# Side-chain replacements in a minibinder against ISCU

The site on the iron-sulfur cluster assembly enzyme ISCU posed a mixed chemical problem. Exposed aromatic and aliphatic side chains lay beside lysines and glycine-containing loops, so a binder had to cover nonpolar surface while accommodating positive charge and polar backbone groups.

Target sequence: HHLRRRFQGKAGHGQAPPAPPAVVDHYENPRNVGSLDRNAKNVGTGLVGAPACGDVMKLQVEVDENGRIVDARFKTFGCGSAIASSSLATEWVKGKTVDEALKIKNTDIAKELCLPPVKLHCSMLAEDAIKAALADYKLKQDPKKGESEQKAN

Starting 63-residue minibinder: PLSERERDRLIGRLMIALLDRYEREARRRGRPFSLYRAIEEGARYLEAQGYDVENRPWRVNPQ

All structures and binding outcomes described here came from computation, not experiment. Each design was made from and compared with the baseline, the best sequence up to that point. Residues belong to the binder unless identified as the target's.

## Design 1: I16→V, E23→N, Y36→V, W58→F

These four replacements were predicted to diminish binding. In the baseline, I16 lay against target K58, K75 and T76, and E23 formed a salt bridge with target K75 and hydrogen bonds with target S35. Y36 met target Y27 and I83, while W58 covered target F77 and G78. Smaller side chains may have fallen short of these partners, but the variant could not be placed reliably, and no replacement could be singled out.

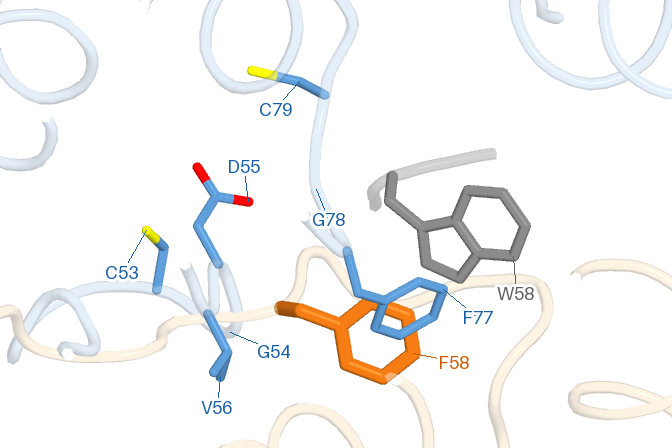
W58→F overlaid on the baseline pose near target F77 and G78, with the old side chain gray, the new one orange and target residues blue. These views use one predicted model apiece and draw its polar contacts as dashes; the discussion ignores those that don't recur across predictions.

## Design 2: Y36→D

Y36→D, in helix 2, diminished predicted binding. The tyrosine had rested against target Y27 and I83 and hydrogen-bonded to the backbone of the former. The new pose was uncertain, but a short, charged aspartate probably suited this nonpolar patch poorly.

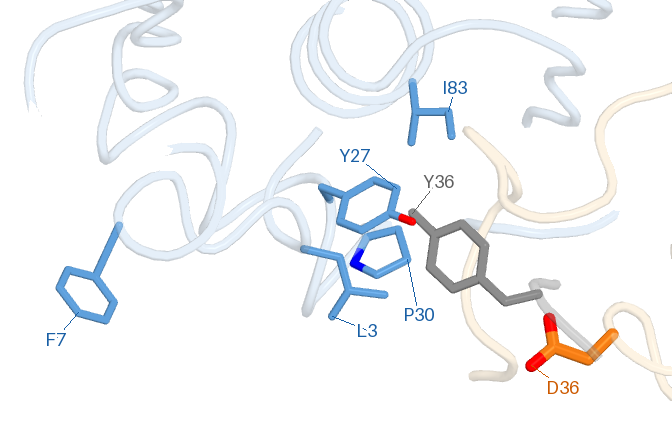
Y36→D beside target Y27, P30 and I83.

## Design 3: F33→P

Binding was predicted to diminish with F33→P. From the loop between the helices, F33 had contacted target V33 and K75. Proline may have removed that coverage or constrained the loop, and no dependable pose emerged to distinguish the two.

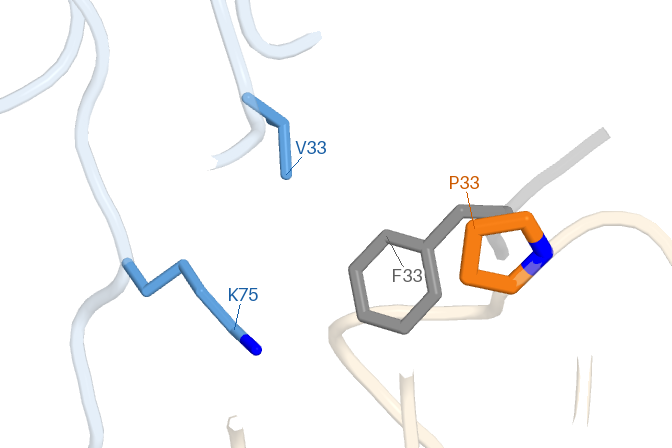
F33→P beside target V33 and K75.

## Design 4: D20→V, S34→D, W58→F, R59→F

This combination left predicted binding about the same and was not retained. The binder adopted a different pose, in which position 20 exchanged salt bridges with target K58 and K75 for contact with target P51. F58 stayed against target F77 and formed a backbone-to-backbone hydrogen bond with target G78. Whereas R59 had only grazed the target, F59 met target Y27, G80 and I83. Position 34 remained unengaged. The new contacts may have offset the lost charge pairs.

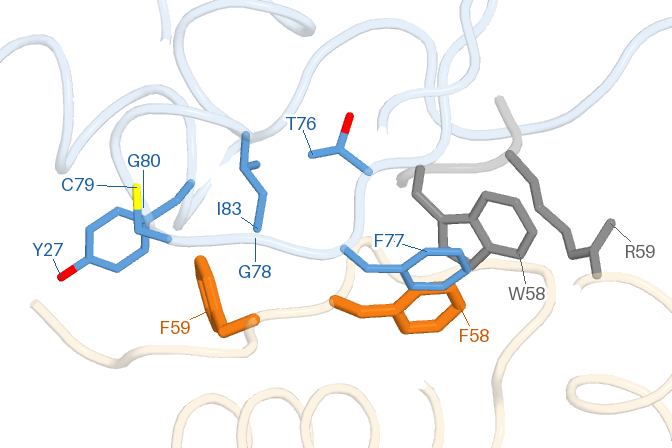
W58→F and R59→F near target Y27, F77 and I83, with the old binder overlaid on the new pose.

## Design 5: M15→Y, L19→M, E40→N, N61→H

Together, these replacements were predicted to diminish binding. M15 had contacted target F77 and L19 target K75, while E40 had no stable partner and N61 only brushed target K119. The helix 1 replacements at 15 and 19 were thus the likelier causes, although the variant's contacts remained unresolved.

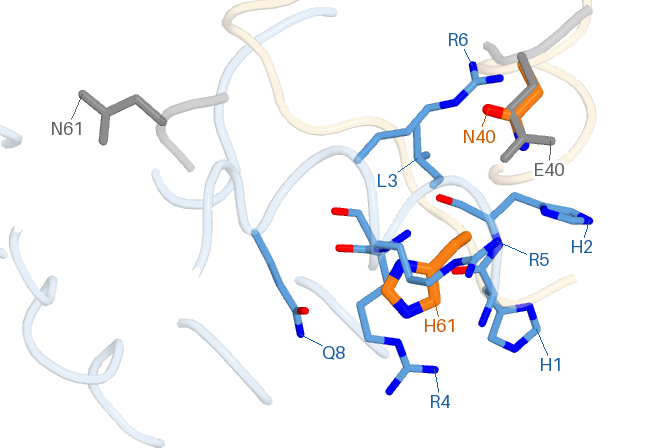
N61→H and E40→N overlaid on the baseline pose, with target H1 through R6 and Q8.

## Design 6: D20→Y

D20→Y was predicted to diminish binding. From helix 1, the aspartate had paired with target K58 and K75. A bulky, neutral tyrosine could not supply those salt bridges, a plausible cause in the absence of a trustworthy pose.

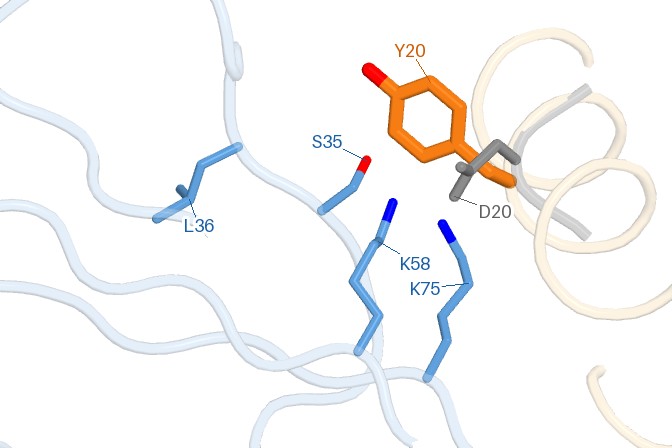
D20→Y overlaid on the baseline pose near target K58 and K75.

## Design 7: M15→F, D20→V, L35→Y, R59→E

Modelled binding diminished with this set. It removed the charge facing the target lysines, enlarged the residues touching target F77 and V33, and reversed the charge at peripheral position 59. No reliable complex was obtained. Because D20→V had been tolerated in design 4, the accompanying replacements apparently mattered.

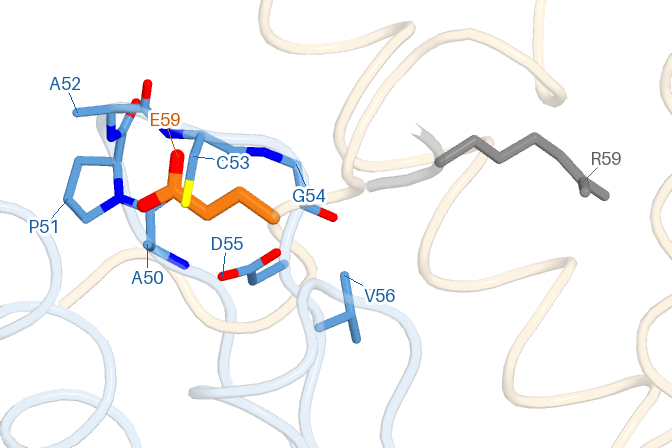
R59→E overlaid on the baseline pose, with target A50 through V56.

## Design 8: D20→E

D20→E diminished predicted binding. Glutamate kept the charge that had engaged target K58 and K75 but added a methylene group. Although its placement was uncertain, the result suggested that these salt bridges depended on reach as well as charge.

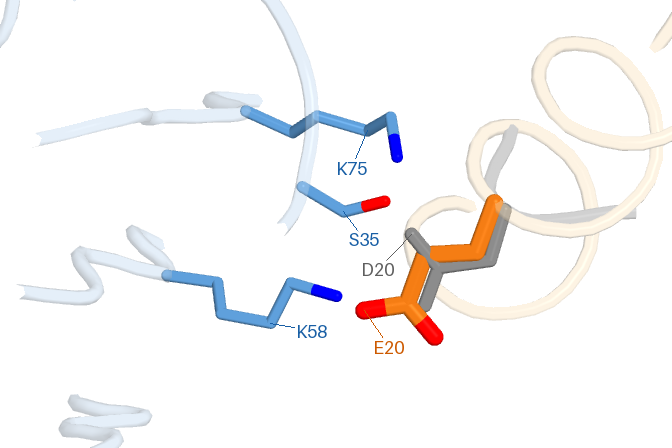
D20→E overlaid on the baseline pose near target S35, K58 and K75.

## Design 9: I16→E

I16→E was expected to diminish binding. The isoleucine, in helix 1, had nestled against target K58, K75 and T76, and the variant gave no well-defined pose. Lysine has a long hydrocarbon stem, so this position may have needed nonpolar contact more than an opposing charge.

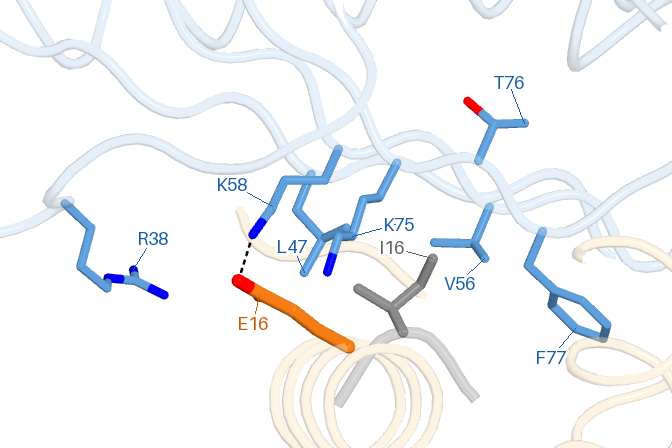
I16→E among target V56, K58, K75 and T76.

## Design 10: D8→P, E40→V, E54→Q, R59→W

Predicted binding was essentially unchanged, and the starting sequence remained the baseline. In a shifted pose, P8 contacted target A52, while V40, Q54 and W59 made little or no contact. L35 gained target F74 as a partner, but Y36 lost its hydrogen bond to the backbone of target Y27, so gains and losses may have cancelled.

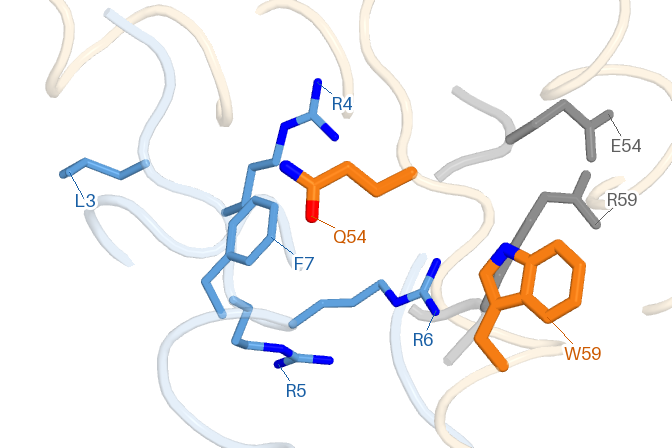
R59→W and E54→Q with target L3 through F7.

## Design 11: D8→N

D8→N was predicted to boost binding greatly and was carried into the baseline. The aspartate, in helix 1, had only skimmed target G54. Asparagine settled against target P51 and G54 and hydrogen-bonded to that proline's backbone, while the pose shifted and I16 lost contact with target T76. Unlike a carboxylate, an amide can donate a hydrogen bond to a backbone carbonyl and is less costly to bury, which probably explained the gain.

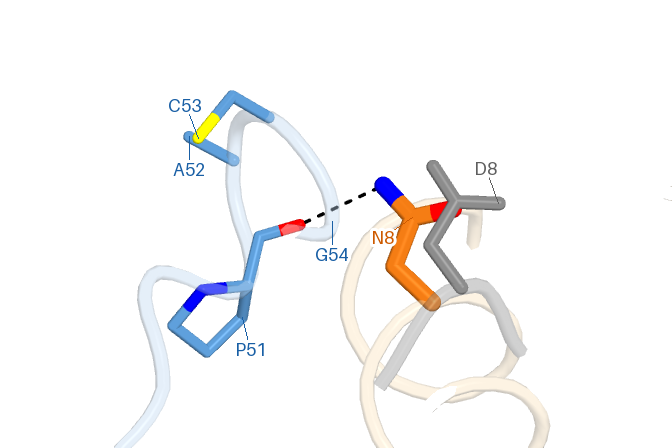
D8→N beside target P51, A52, C53 and G54.

## Design 12: R5→W, M15→V, Y36→V, P57→F

Against the N8 baseline, these replacements diminished predicted binding. Position 5 lost target P51, and position 36 lost both target I83 and its hydrogen bond to target Y27. V15 touched target V56 and F77, and F57 grazed target G54. The shifted pose added contacts through L19, I39 and W58 but broke the hydrogen bond from N8, a possible contributor that could not be traced to one replacement.

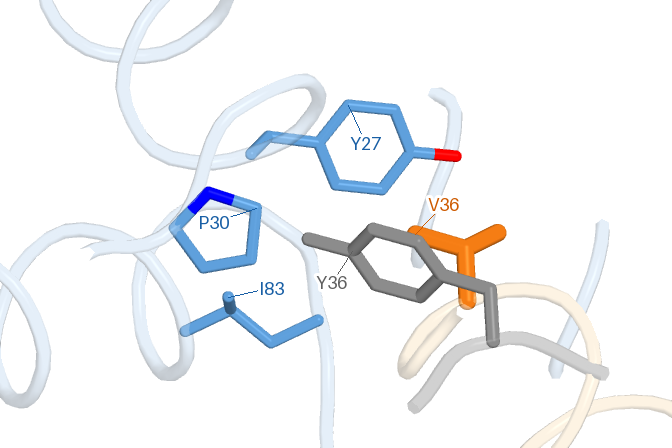
Y36→V beside target Y27, P30 and I83.

## Design 13: I16→M, R24→E, Y36→M, E54→P

This set was predicted to boost binding, and all four replacements joined N8 in the baseline. M16 kept contact with target V56, K58 and K75 but not L47. M36 lay against target Y27 and I83 without the tyrosine's hydrogen bond. Position 24 still had no stable partner, P54 lightly touched target C53, G54 and F77, and the shifted pose left E23 less closely packed with target K75. Flexible methionines may have fitted well, but the contacts did not clearly explain the gain.

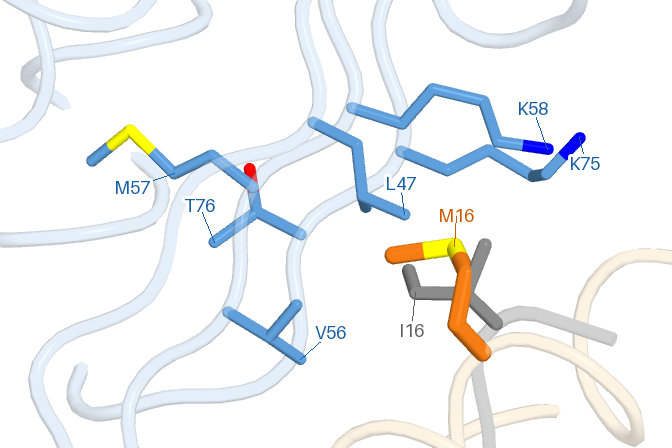
I16→M among target L47, V56, K58 and K75.

## Design 14: R5→A, F33→L, L35→G, V60→R

Binding was predicted to diminish sharply with these replacements. R5 had contacted target P51, F33 target V33 and K75, and L35 target V33 and F74, whereas V60 had no lasting contact. The variant could not be positioned with confidence. Trimming three contacting side chains probably cost interface area, and glycine may also have destabilized helix 2.

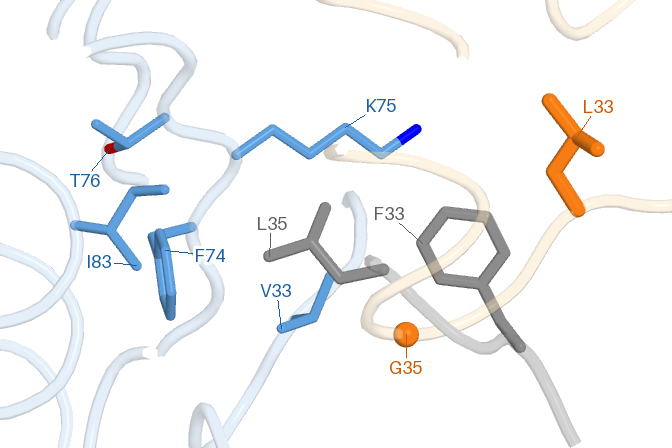
L35→G and F33→L near target V33, F74 and K75.

## Design 15: W58→K

W58→K made little difference to predicted binding and was not kept. In this baseline, the loop tryptophan had only brushed target Y27, C79 and G80, so there was probably little to lose. The new lysine hydrogen-bonded through its backbone to target Y27. Added contacts from M16, P57 and N61 brought no evident benefit.

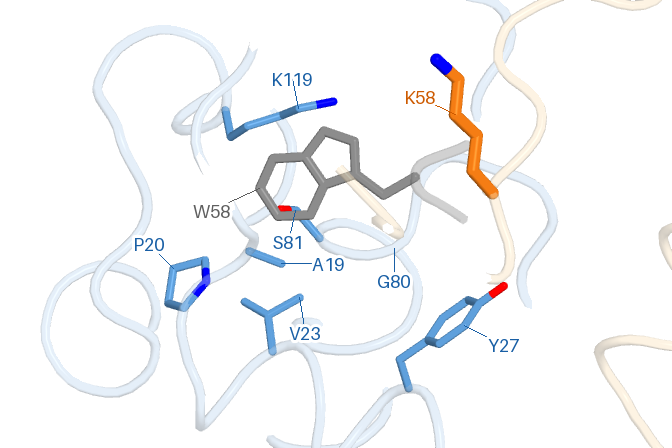
W58→K near target Y27, G80 and S81.

## Design 16: L19→N

L19→N, in helix 1, was predicted to diminish binding greatly. Leucine had lain against target K75, and asparagine kept that contact, added a hydrogen bond to it and reached target F77. Despite further gains elsewhere, L35, M36 and V53 lost contact with target F74, Y27 and F77, respectively. Those losses and the cost of burying a polar group may have outweighed the new bond.

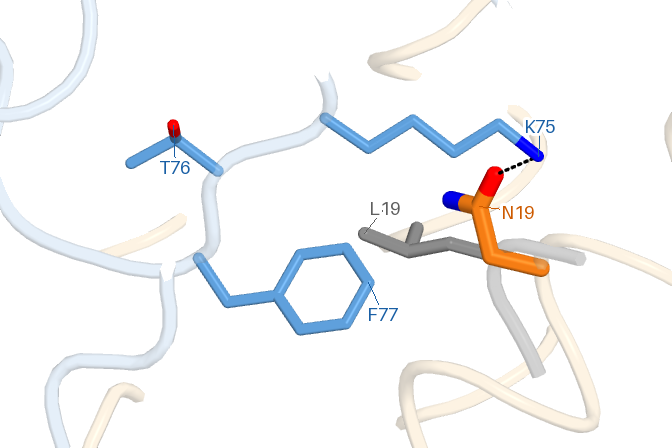
L19→N beside target K75, T76 and F77.

## What the predictions favored

Design 13 was the best overall, with predicted binding far above that of the start. It carried D8→N, I16→M, R24→E, Y36→M and E54→P, and its interface was modelled with confidence.

Final sequence: PLSERERNRLIGRLMMALLDRYEEEARRRGRPFSLMRAIEEGARYLEAQGYDVPNRPWRVNPQ

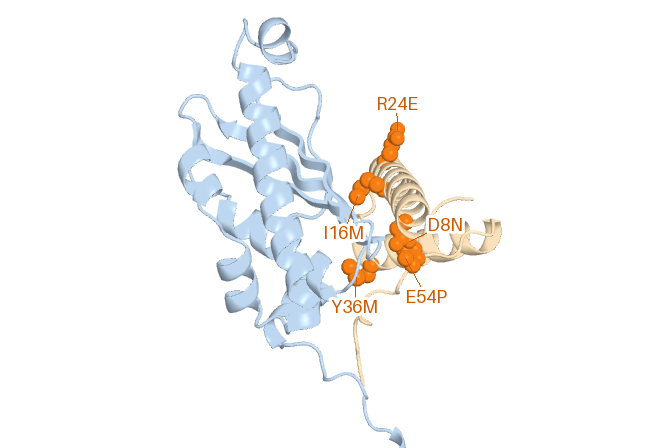
The final complex, with the target pale blue, the binder pale orange and side chains differing from the start as orange spheres.

Along helix 1, the predictions favored a neutral hydrogen-bond donor, asparagine, at position 8 for the backbone of target P51, the only gain isolated to a single replacement. Around target K58 and K75, they favored nonpolar side chains at 16 and 19 beside a short acid at 20. E23 added a salt bridge to target K75 and hydrogen bonds to target S35, although it was never varied alone.

Beyond that helix, the preferred interface had phenylalanine at 33 and leucine at 35 over target V33, and a large uncharged residue, methionine or tyrosine, at 36 against target Y27 and I83. M15, I39 and V53 surrounded target F77, while position 58 tolerated change.

The predictions disfavored glutamate at 16, aspartate at 36, asparagine at 19, glutamate or tyrosine at 20, proline at 33, and shrinking several contacting side chains at once. An added hydrogen bond appeared useful where an amide replaced a charge facing the target's backbone, but not where it displaced a nonpolar side chain.